Nanobody variants against a gammaproteobacterial dioxygenase

The target was a dioxygenase from Gammaproteobacteria, or possibly one domain of it: MSTLPADLVDWLQTLMRAERAGARVMLDSLRQTDEPAVRRRLELLHQGEADSCRHLRACLERLGVQPDTGIGDFHASAMAIEDLELRFDFIGRGQRWVARQIRQRLPEIEAPWLREELQAVLRLHEDGEA

The starting nanobody, numbered sequentially along its chain, was: QVQLVESGGGPVEAGGSLRLSCAASGRGVDDYNLAWFRQAPGKEREFLSVLDWETGTASIADSVKGRFTMSRDPAKITVYLQMNGLKPEDTAVYYCAAVSEFNILNLDKPEKYSDWGQGTQVTVSS

The predicted pose of the binder on its target:
């Protein structure tokens, strides 16, 4: 317990920023469309990002760290893509990125509770790809 | 962090060709797009090309369009800059740079890039 790496906390904050940015992209995209099928797709994606944020927040809080409030470059880039189908493709790249981050680091994580939280986030990104 | 190592520079006569290589390594290197810049003596770094790693599609700066092309080898995690019809004004240090695949705005600006190679010198003689 005295040896959690400082870079682990930074890595979790990076994932949290990514999920927060993704959730914000979905909410802002909902303001741009009235198409019911597109709105349902955005709402489902938003729910997945919100669930991921909840898991990552739980990780940070259990480590005694406050989640930061930053939103990174992903949001600005995604919202600059005006074509919603191209924006969905960009969002998909982001979801695959989160999945890769977790897959690559999970073998280094020994704490069972942290592994469980990260596996839940991973499943949300693997199951959500359509 | 992404590590970038350029090679293939050297002297070349005007009208000649060179192919530069940039080998990339490090954790998460596949999450980055790679670019070429150059810096002539007394000048600012000039954007030449950026390649979308997932698709292999490259954008080329107008100043070198038709003479320079960028490509990749995914197996070696390497990008190339093929330079044809070289001119003395192409003399510069050529740099490889990396940027998050999620940073897609203003990629002609060097400050957008998080990792840089050491550079390789290209000298074009008349």
């Amino acid at each position: 317990m005295s040896t959690l790496p400082a870079d682990l906390v930074d890595w979790l904050q990076t994932l949290m920023r990514a999920e927060r940015a993704g959730a914000r992209v979905m909410l802002d995209s909902l303001r741009q469309t009235d198409e019911p099928a597109v709105r349902r797709r955005l709402e489902l994606l938003h729910q997945g990002e919100a669930d991921s944020c909840r898991h990552l927040r739980a990780c940070l809080e259990r480590l005694g760290v406050q989640p930061d409030t930053g939103i990174g470059d992903f949001h600005a880039s995604a919202m600059a893509i005006e074509d919603l189908e191209l924006r969905f493709d960009f969002i998909g790249r982001g979801q695959r990125w989160v999945a890769r981050q977790i897959r690559q680091r999970l073998p280094e994580i020994e704490a069972p509770w942290l592994r469980e939280e990260l596996q839940a986030v991973l499943r949300l990104h693997e199951d959500g790809e359509a | 962090q992404v590590q970038l190592v350029e090679s293939g520079g050297g002297p070349v006569e005007a009208g000649g060709s060179l192919r530069l290589s940039c080998a990339a390594s490090g954790r998460g290197v596949d999450d980055y797009n790679l670019a070429w810049f150059r810096q002539a003596p007394g000048k600012e770094r000039e954007f030449l090309s950026v390649l979308d790693w997932e698709t292999g599609t490259a954008s080329i700066a107008d100043s070198v369009k038709g003479r320079f092309t960028m490509s990749r080898d995914p197996a070696k995690i390497t990008v190339y800059l093929q330079m044809n019809g070289l001119k003395p004004e192409d003399t510069a240090v050529y740099y490889c740079a990396a940027v998050s695949e999620f940073n897609i705005l203003n990629l002609d600006k060097p400050e957008k890039y998080s990792d840089w190679g050491q550079g390789t010198q290209v000298t074009v003689s008349s």

All structures and effects on binding were computed rather than measured, and they may be mistaken.

1. The first mutant carried Asp30Glu in CDR1 of the nanobody, where the aspartate had made no steady contact with the target. The change was predicted to be beneficial. Glu30 lay against Arg100 of the target and formed a salt bridge with it, probably because the extra methylene gave the side chain enough reach. This mutant became the parent sequence, the best design so far and the basis for the next change.

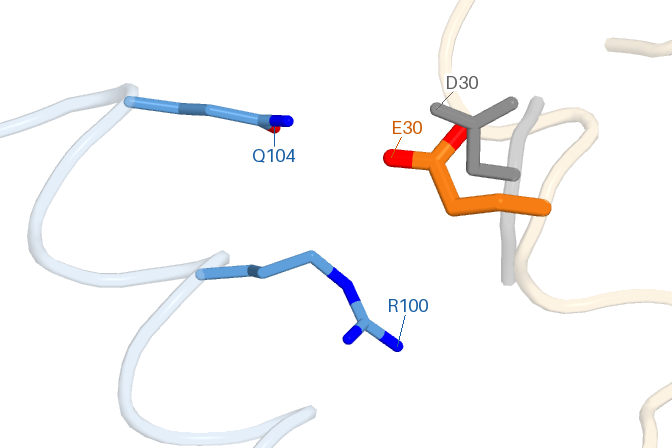
Asp30Glu near target Arg100 and Gln104, with the old side chain in gray, the new one in orange and target residues in blue. Throughout, dashed lines are the polar contacts of just the one model drawn; the text follows the consensus of the predictions, so the two can differ.

2. Glu101Phe, in CDR3, replaced a residue that had formed a salt bridge with target Arg100. The prediction was again of a beneficial change, and the mutant became the parent sequence. The new ring packed against target Phe74, Phe90, Arg93, Gly94 and Trp97. It took over the contacts with Phe90, Arg93 and Gly94 from its neighbor in the nanobody, Phe102, while the backbone of Glu30 gained a hydrogen bond to Arg93. Covering this largely aromatic patch was presumably worth more than the lost ion pair, especially as the nanobody's Glu30 and Asp31 still paired with Arg100.

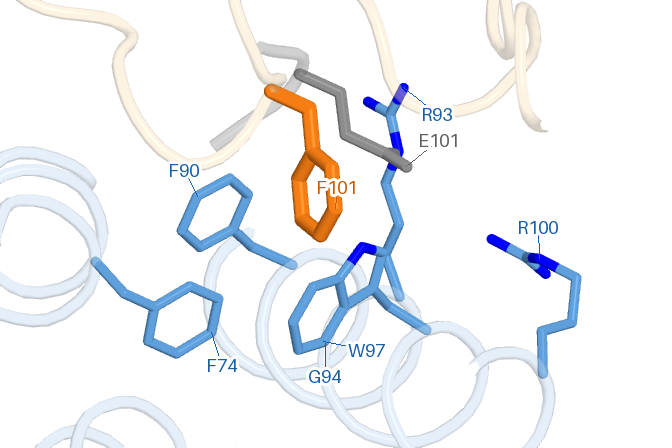
Glu101Phe with target Phe74, Phe90, Arg93, Gly94, Trp97 and Arg100.

3. Ser100Phe altered the preceding CDR3 residue, a serine with no lasting contact with the target. It was predicted to be beneficial and was carried into the parent sequence. Phe100 rested on target Trp97, and the nanobody's Asn33 gained a hydrogen bond to target Arg93. The phenyl ring probably covered more of the tryptophan than the short, polar serine could.

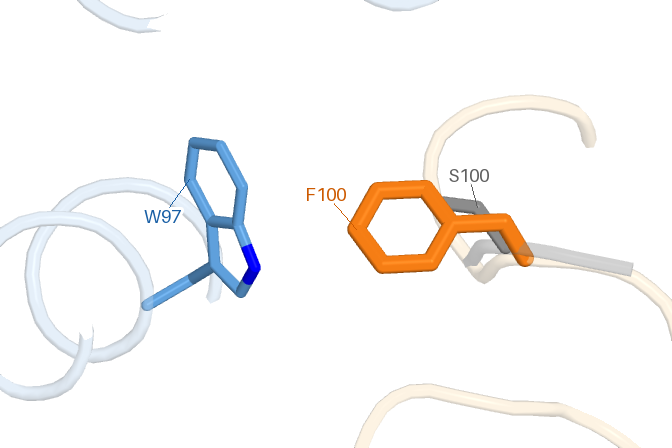
Ser100Phe beside target Trp97.

4. Glu54Leu changed a CDR2 residue that had packed against target Arg93 and formed salt bridges with both Arg93 and Arg96. This was predicted to be deleterious, and Glu54 stayed. Leucine still touched Arg93 but could not pair with either charge. Elsewhere, the nanobody's Glu30 and Asn33 lost their hydrogen bonds to Arg93, and Phe101 came away from target Phe74. The carboxylate may therefore have both offset the positive charge and held Arg93 in place for its other partners.

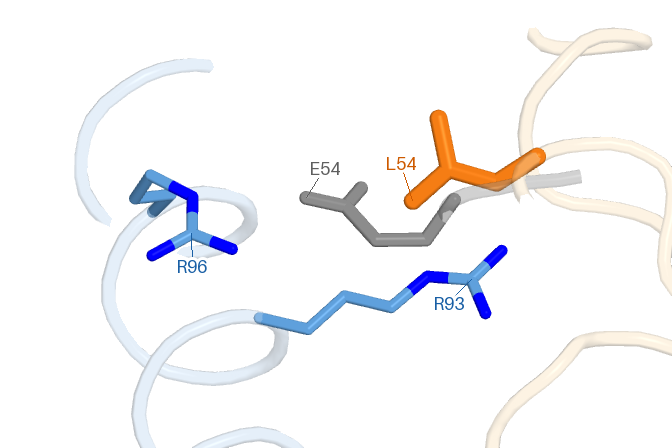
Glu54Leu with target Arg93 and Arg96.

5. Phe101Tyr added a hydroxyl to the CDR3 ring that sat among target Phe74, Phe90, Arg93, Gly94 and Trp97. The predicted effect was strongly deleterious, so the parent sequence was kept. Tyrosine hydrogen-bonded to the target backbone at Arg93 and Gly94 but no longer packed on Phe74 or Gly94. The nanobody's Asn103 gained a hydrogen bond to target Asp73, while Asn33 lost its bond to Arg93. Making room for the hydroxyl probably shifted the ring, and the new bonds did not make up for the poorer fit.

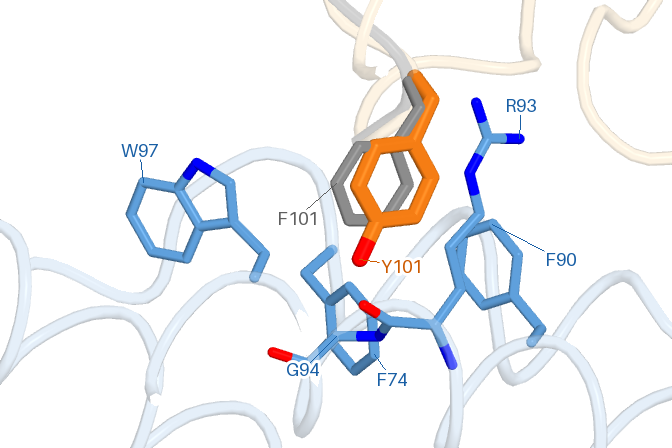
Phe101Tyr with target Phe74, Phe90, Arg93, Gly94 and Trp97.

6. Phe101Gly removed the same side chain altogether, taking it off the aromatic patch. This mutant was predicted to be highly deleterious and was set aside. Gly101 made only a backbone hydrogen bond to target Arg93. In the nanobody, Phe102 picked up target Gly94 but left Ala18, Asn103 bonded to Asp73, and Glu30 and Asn33 lost their bonds to Arg93. The neighboring residues apparently could not replace the missing ring, and glycine may also have loosened the loop.

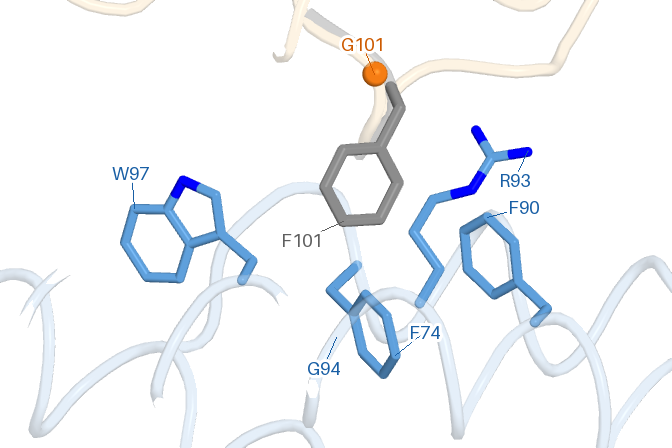
Phe101Gly with target Phe74, Phe90, Arg93, Gly94 and Trp97.

7. Phe100Trp enlarged the CDR3 ring that lay on target Trp97. The change was predicted to be deleterious, and phenylalanine was retained. The indole also packed on Trp97, and no contact elsewhere was gained or lost, so the contacts did not explain the result. The bulkier ring may simply have been harder to accommodate.

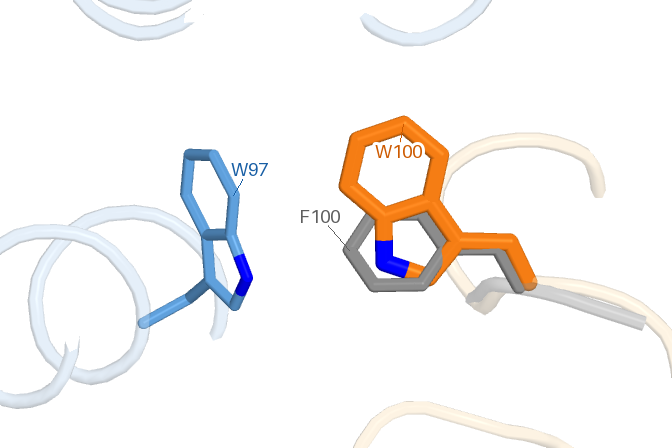
Phe100Trp beside target Trp97.

8. Phe101Ile put a branched aliphatic side chain in place of the ring spanning target Phe74, Phe90, Arg93, Gly94 and Trp97. It was predicted to be severely deleterious and went no further. Ile101 reached only Trp97. The nanobody's Phe102 shifted onto target Phe90 and Arg93 and away from Ala18, and Asp31 gained a hydrogen bond to target Gln101, but the bonds from Glu30 and Asn33 to Arg93 disappeared. Isoleucine was probably too short and the wrong shape to fill the site.

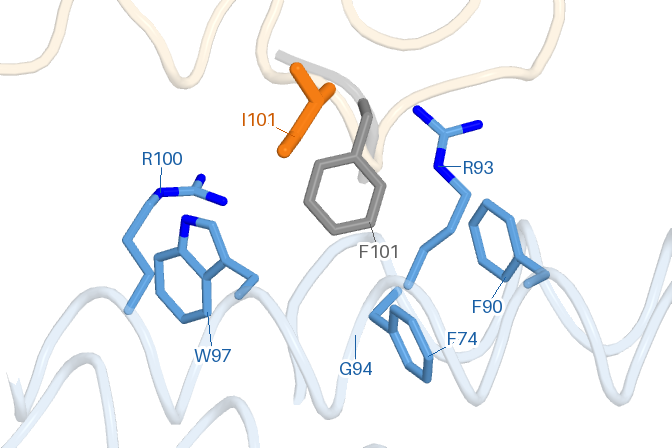
Phe101Ile with target Phe74, Phe90, Arg93, Gly94, Trp97 and Arg100.

9. Phe100Leu exchanged the other CDR3 ring, whose partner was target Trp97, for a smaller aliphatic group. A strongly deleterious effect was predicted, leaving the parent sequence unchanged. Leu100 still touched Trp97, and Asn103 gained a hydrogen bond to target Asp73. However, Phe101 lost target Phe74, and Glu30 and Asn33 lost their bonds to Arg93. Together with the serine and tryptophan results, this suggested that a flat ring of moderate size best supported the surrounding contacts.

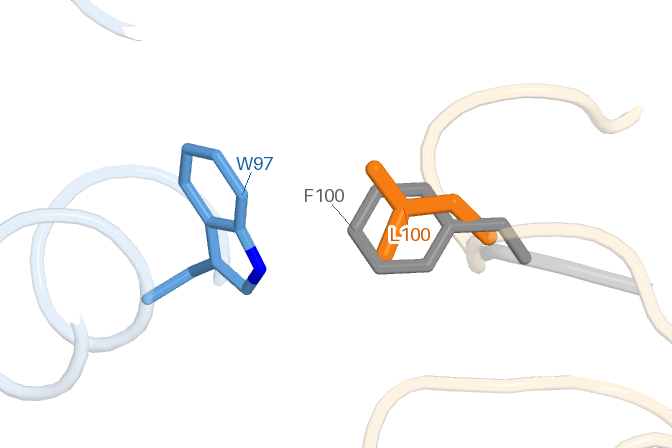
Phe100Leu beside target Trp97.

10. Phe101Met placed a long, flexible side chain where the ring had contacted target Phe74, Phe90, Arg93, Gly94 and Trp97. This too was predicted to be highly deleterious and was not kept. Methionine retained only Trp97. The nanobody's Phe102 returned to target Phe90, Arg93 and Gly94, as in the starting design, and left Ala18, while Glu30 and Asn33 again lost their bonds to Arg93. As with isoleucine, hydrophobicity seemed insufficient without the shape of a phenyl ring.

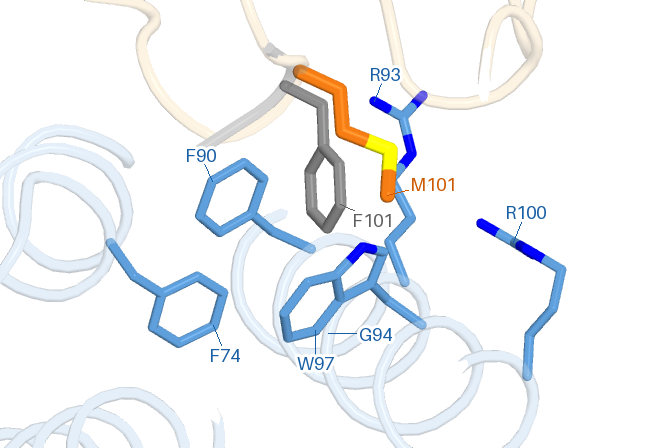
Phe101Met with target Phe74, Phe90, Arg93, Gly94, Trp97 and Arg100.

11. Glu30Gln removed the charge from the CDR1 residue that packed and formed a salt bridge with target Arg100, and whose backbone bonded to Arg93. The change was predicted to be neutral, and the parent sequence kept Glu30. Glutamine gave up the salt bridge but preserved the packing and the backbone bond. The earlier gain over aspartate therefore probably owed more to length than to charge.

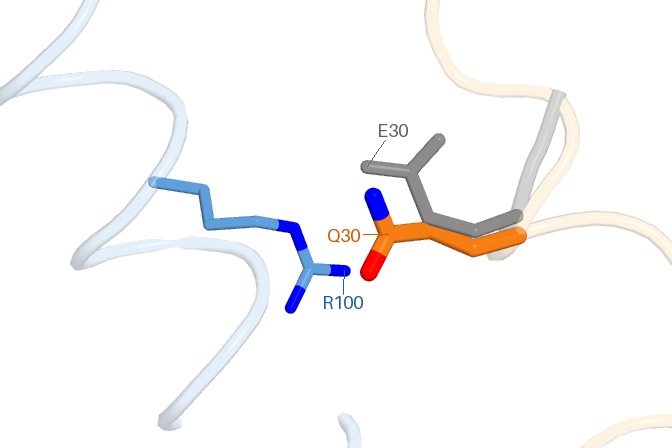
Glu30Gln beside target Arg100.

12. Arg27Met replaced a CDR1 arginine that only grazed target Gln104. Its predicted effect was neutral, and it was not adopted. Met27 had no steady partner on the target, which suggested that this position at the rim of the interface contributed little with either side chain.

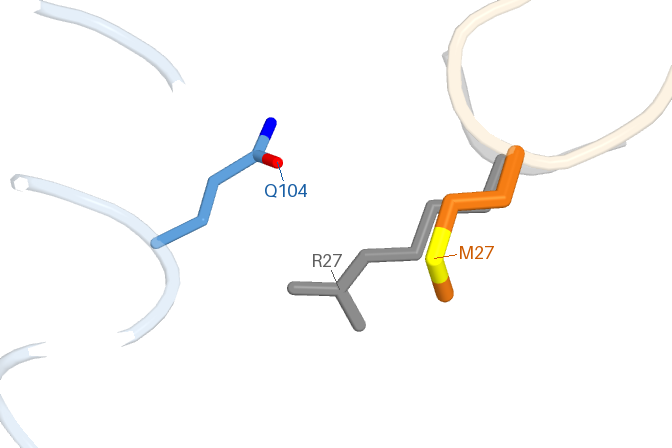
Arg27Met near target Gln104.

13. Asn106Gly removed a CDR3 side chain that had no persistent contact with the target. The mutant was predicted to be neutral, so Asn106 remained. Glycine made no steady contact either, and the loop apparently tolerated the extra backbone freedom.

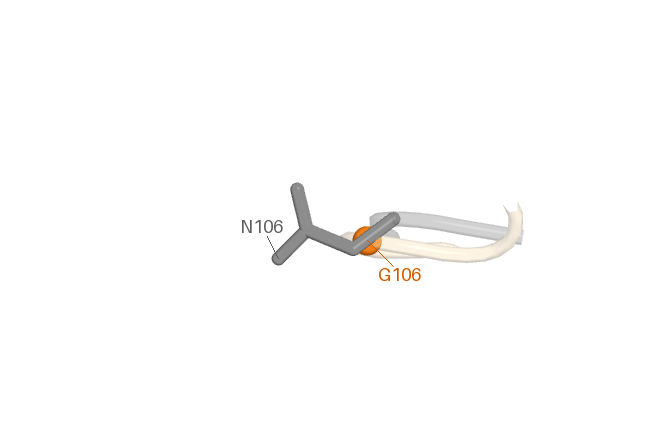
Asn106Gly, with no target residue close enough to be drawn.

14. Phe101Glu restored the starting residue in place of the ring that packed on target Phe74, Phe90, Arg93, Gly94 and Trp97. The reversion was predicted to be strongly deleterious and was discarded. The complex could not be modelled with confidence, so no new contacts could be assigned. A carboxylate was presumably a poor substitute for a ring on this largely nonpolar patch.

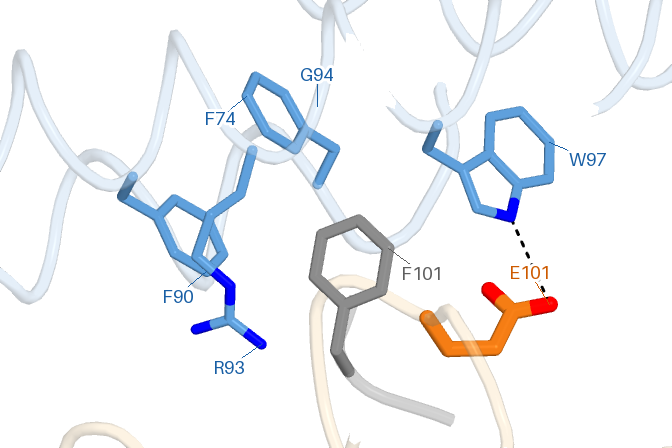
Phe101Glu with target Phe74, Phe90, Arg93, Gly94 and Trp97.

15. Asp52Asn neutralized a CDR2 residue that had formed a salt bridge with target Arg93. This change was predicted to be neutral, and the parent sequence was left as it stood. Asn52 hydrogen-bonded to the same arginine. A polar partner seemed to be enough here, perhaps because the nanobody's Glu54 still supplied a negative charge nearby.

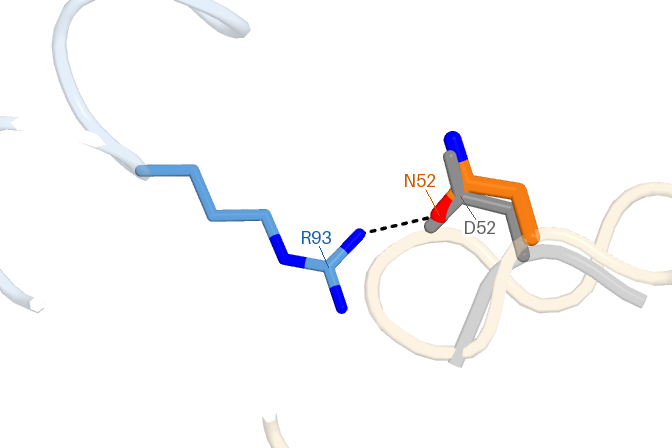
Asp52Asn beside target Arg93.

The best design overall was the third mutant, which combined Asp30Glu, Ser100Phe and Glu101Phe. It was predicted to bind far better than the starting nanobody, and its interface was modelled with confidence.

Its sequence was: QVQLVESGGGPVEAGGSLRLSCAASGRGVEDYNLAWFRQAPGKEREFLSVLDWETGTASIADSVKGRFTMSRDPAKITVYLQMNGLKPEDTAVYYCAAVFFFNILNLDKPEKYSDWGQGTQVTVSS

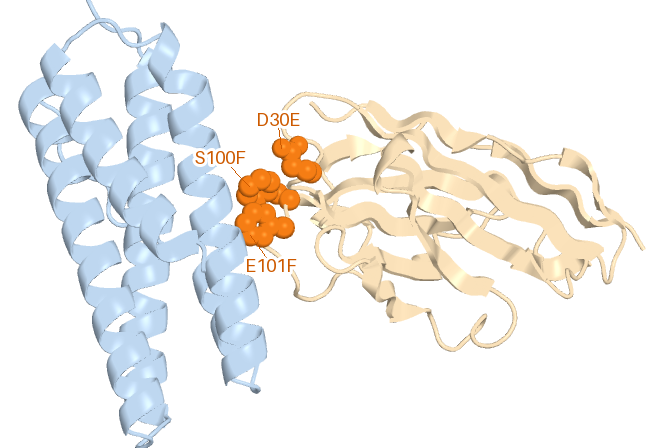
The whole final complex, with the target in pale blue, the nanobody in pale orange and the side chains that differ from the start as orange spheres.

Above all, the predictions favored a phenylalanine at nanobody position 101, set against the helical surface formed by target Phe74, Phe90, Arg93, Gly94 and Trp97. A second phenylalanine at position 100 was preferred for covering Trp97. The rest of CDR3 extended the interface, with Phe102 on target Ala18, Phe74 and Trp97, Asn103 on Asp73, Ile104 on Ser77, Ile81 and Phe90, and Leu105 on Ala76 and Ser77. The backbones of Phe102 and Ile104 also hydrogen-bonded to Ser77. These residues were never varied, so their side-chain preferences remained untested.

Around this core, the predictions favored acidic or polar partners for the target's arginines. Glutamate was preferred at nanobody position 54, facing Arg93 and Arg96. Either aspartate or asparagine served at 52, and either glutamate or glutamine reached Arg100 from 30. The nanobody's Asp31 and Asn33, also untested, engaged Arg100 and Arg93 respectively, while the changes at 27 and 106 mattered little. The predictions argued against trading the charge at 54 for leucine, against a larger ring or a smaller side chain at 100, and against every alternative to phenylalanine tried at 101, even tyrosine.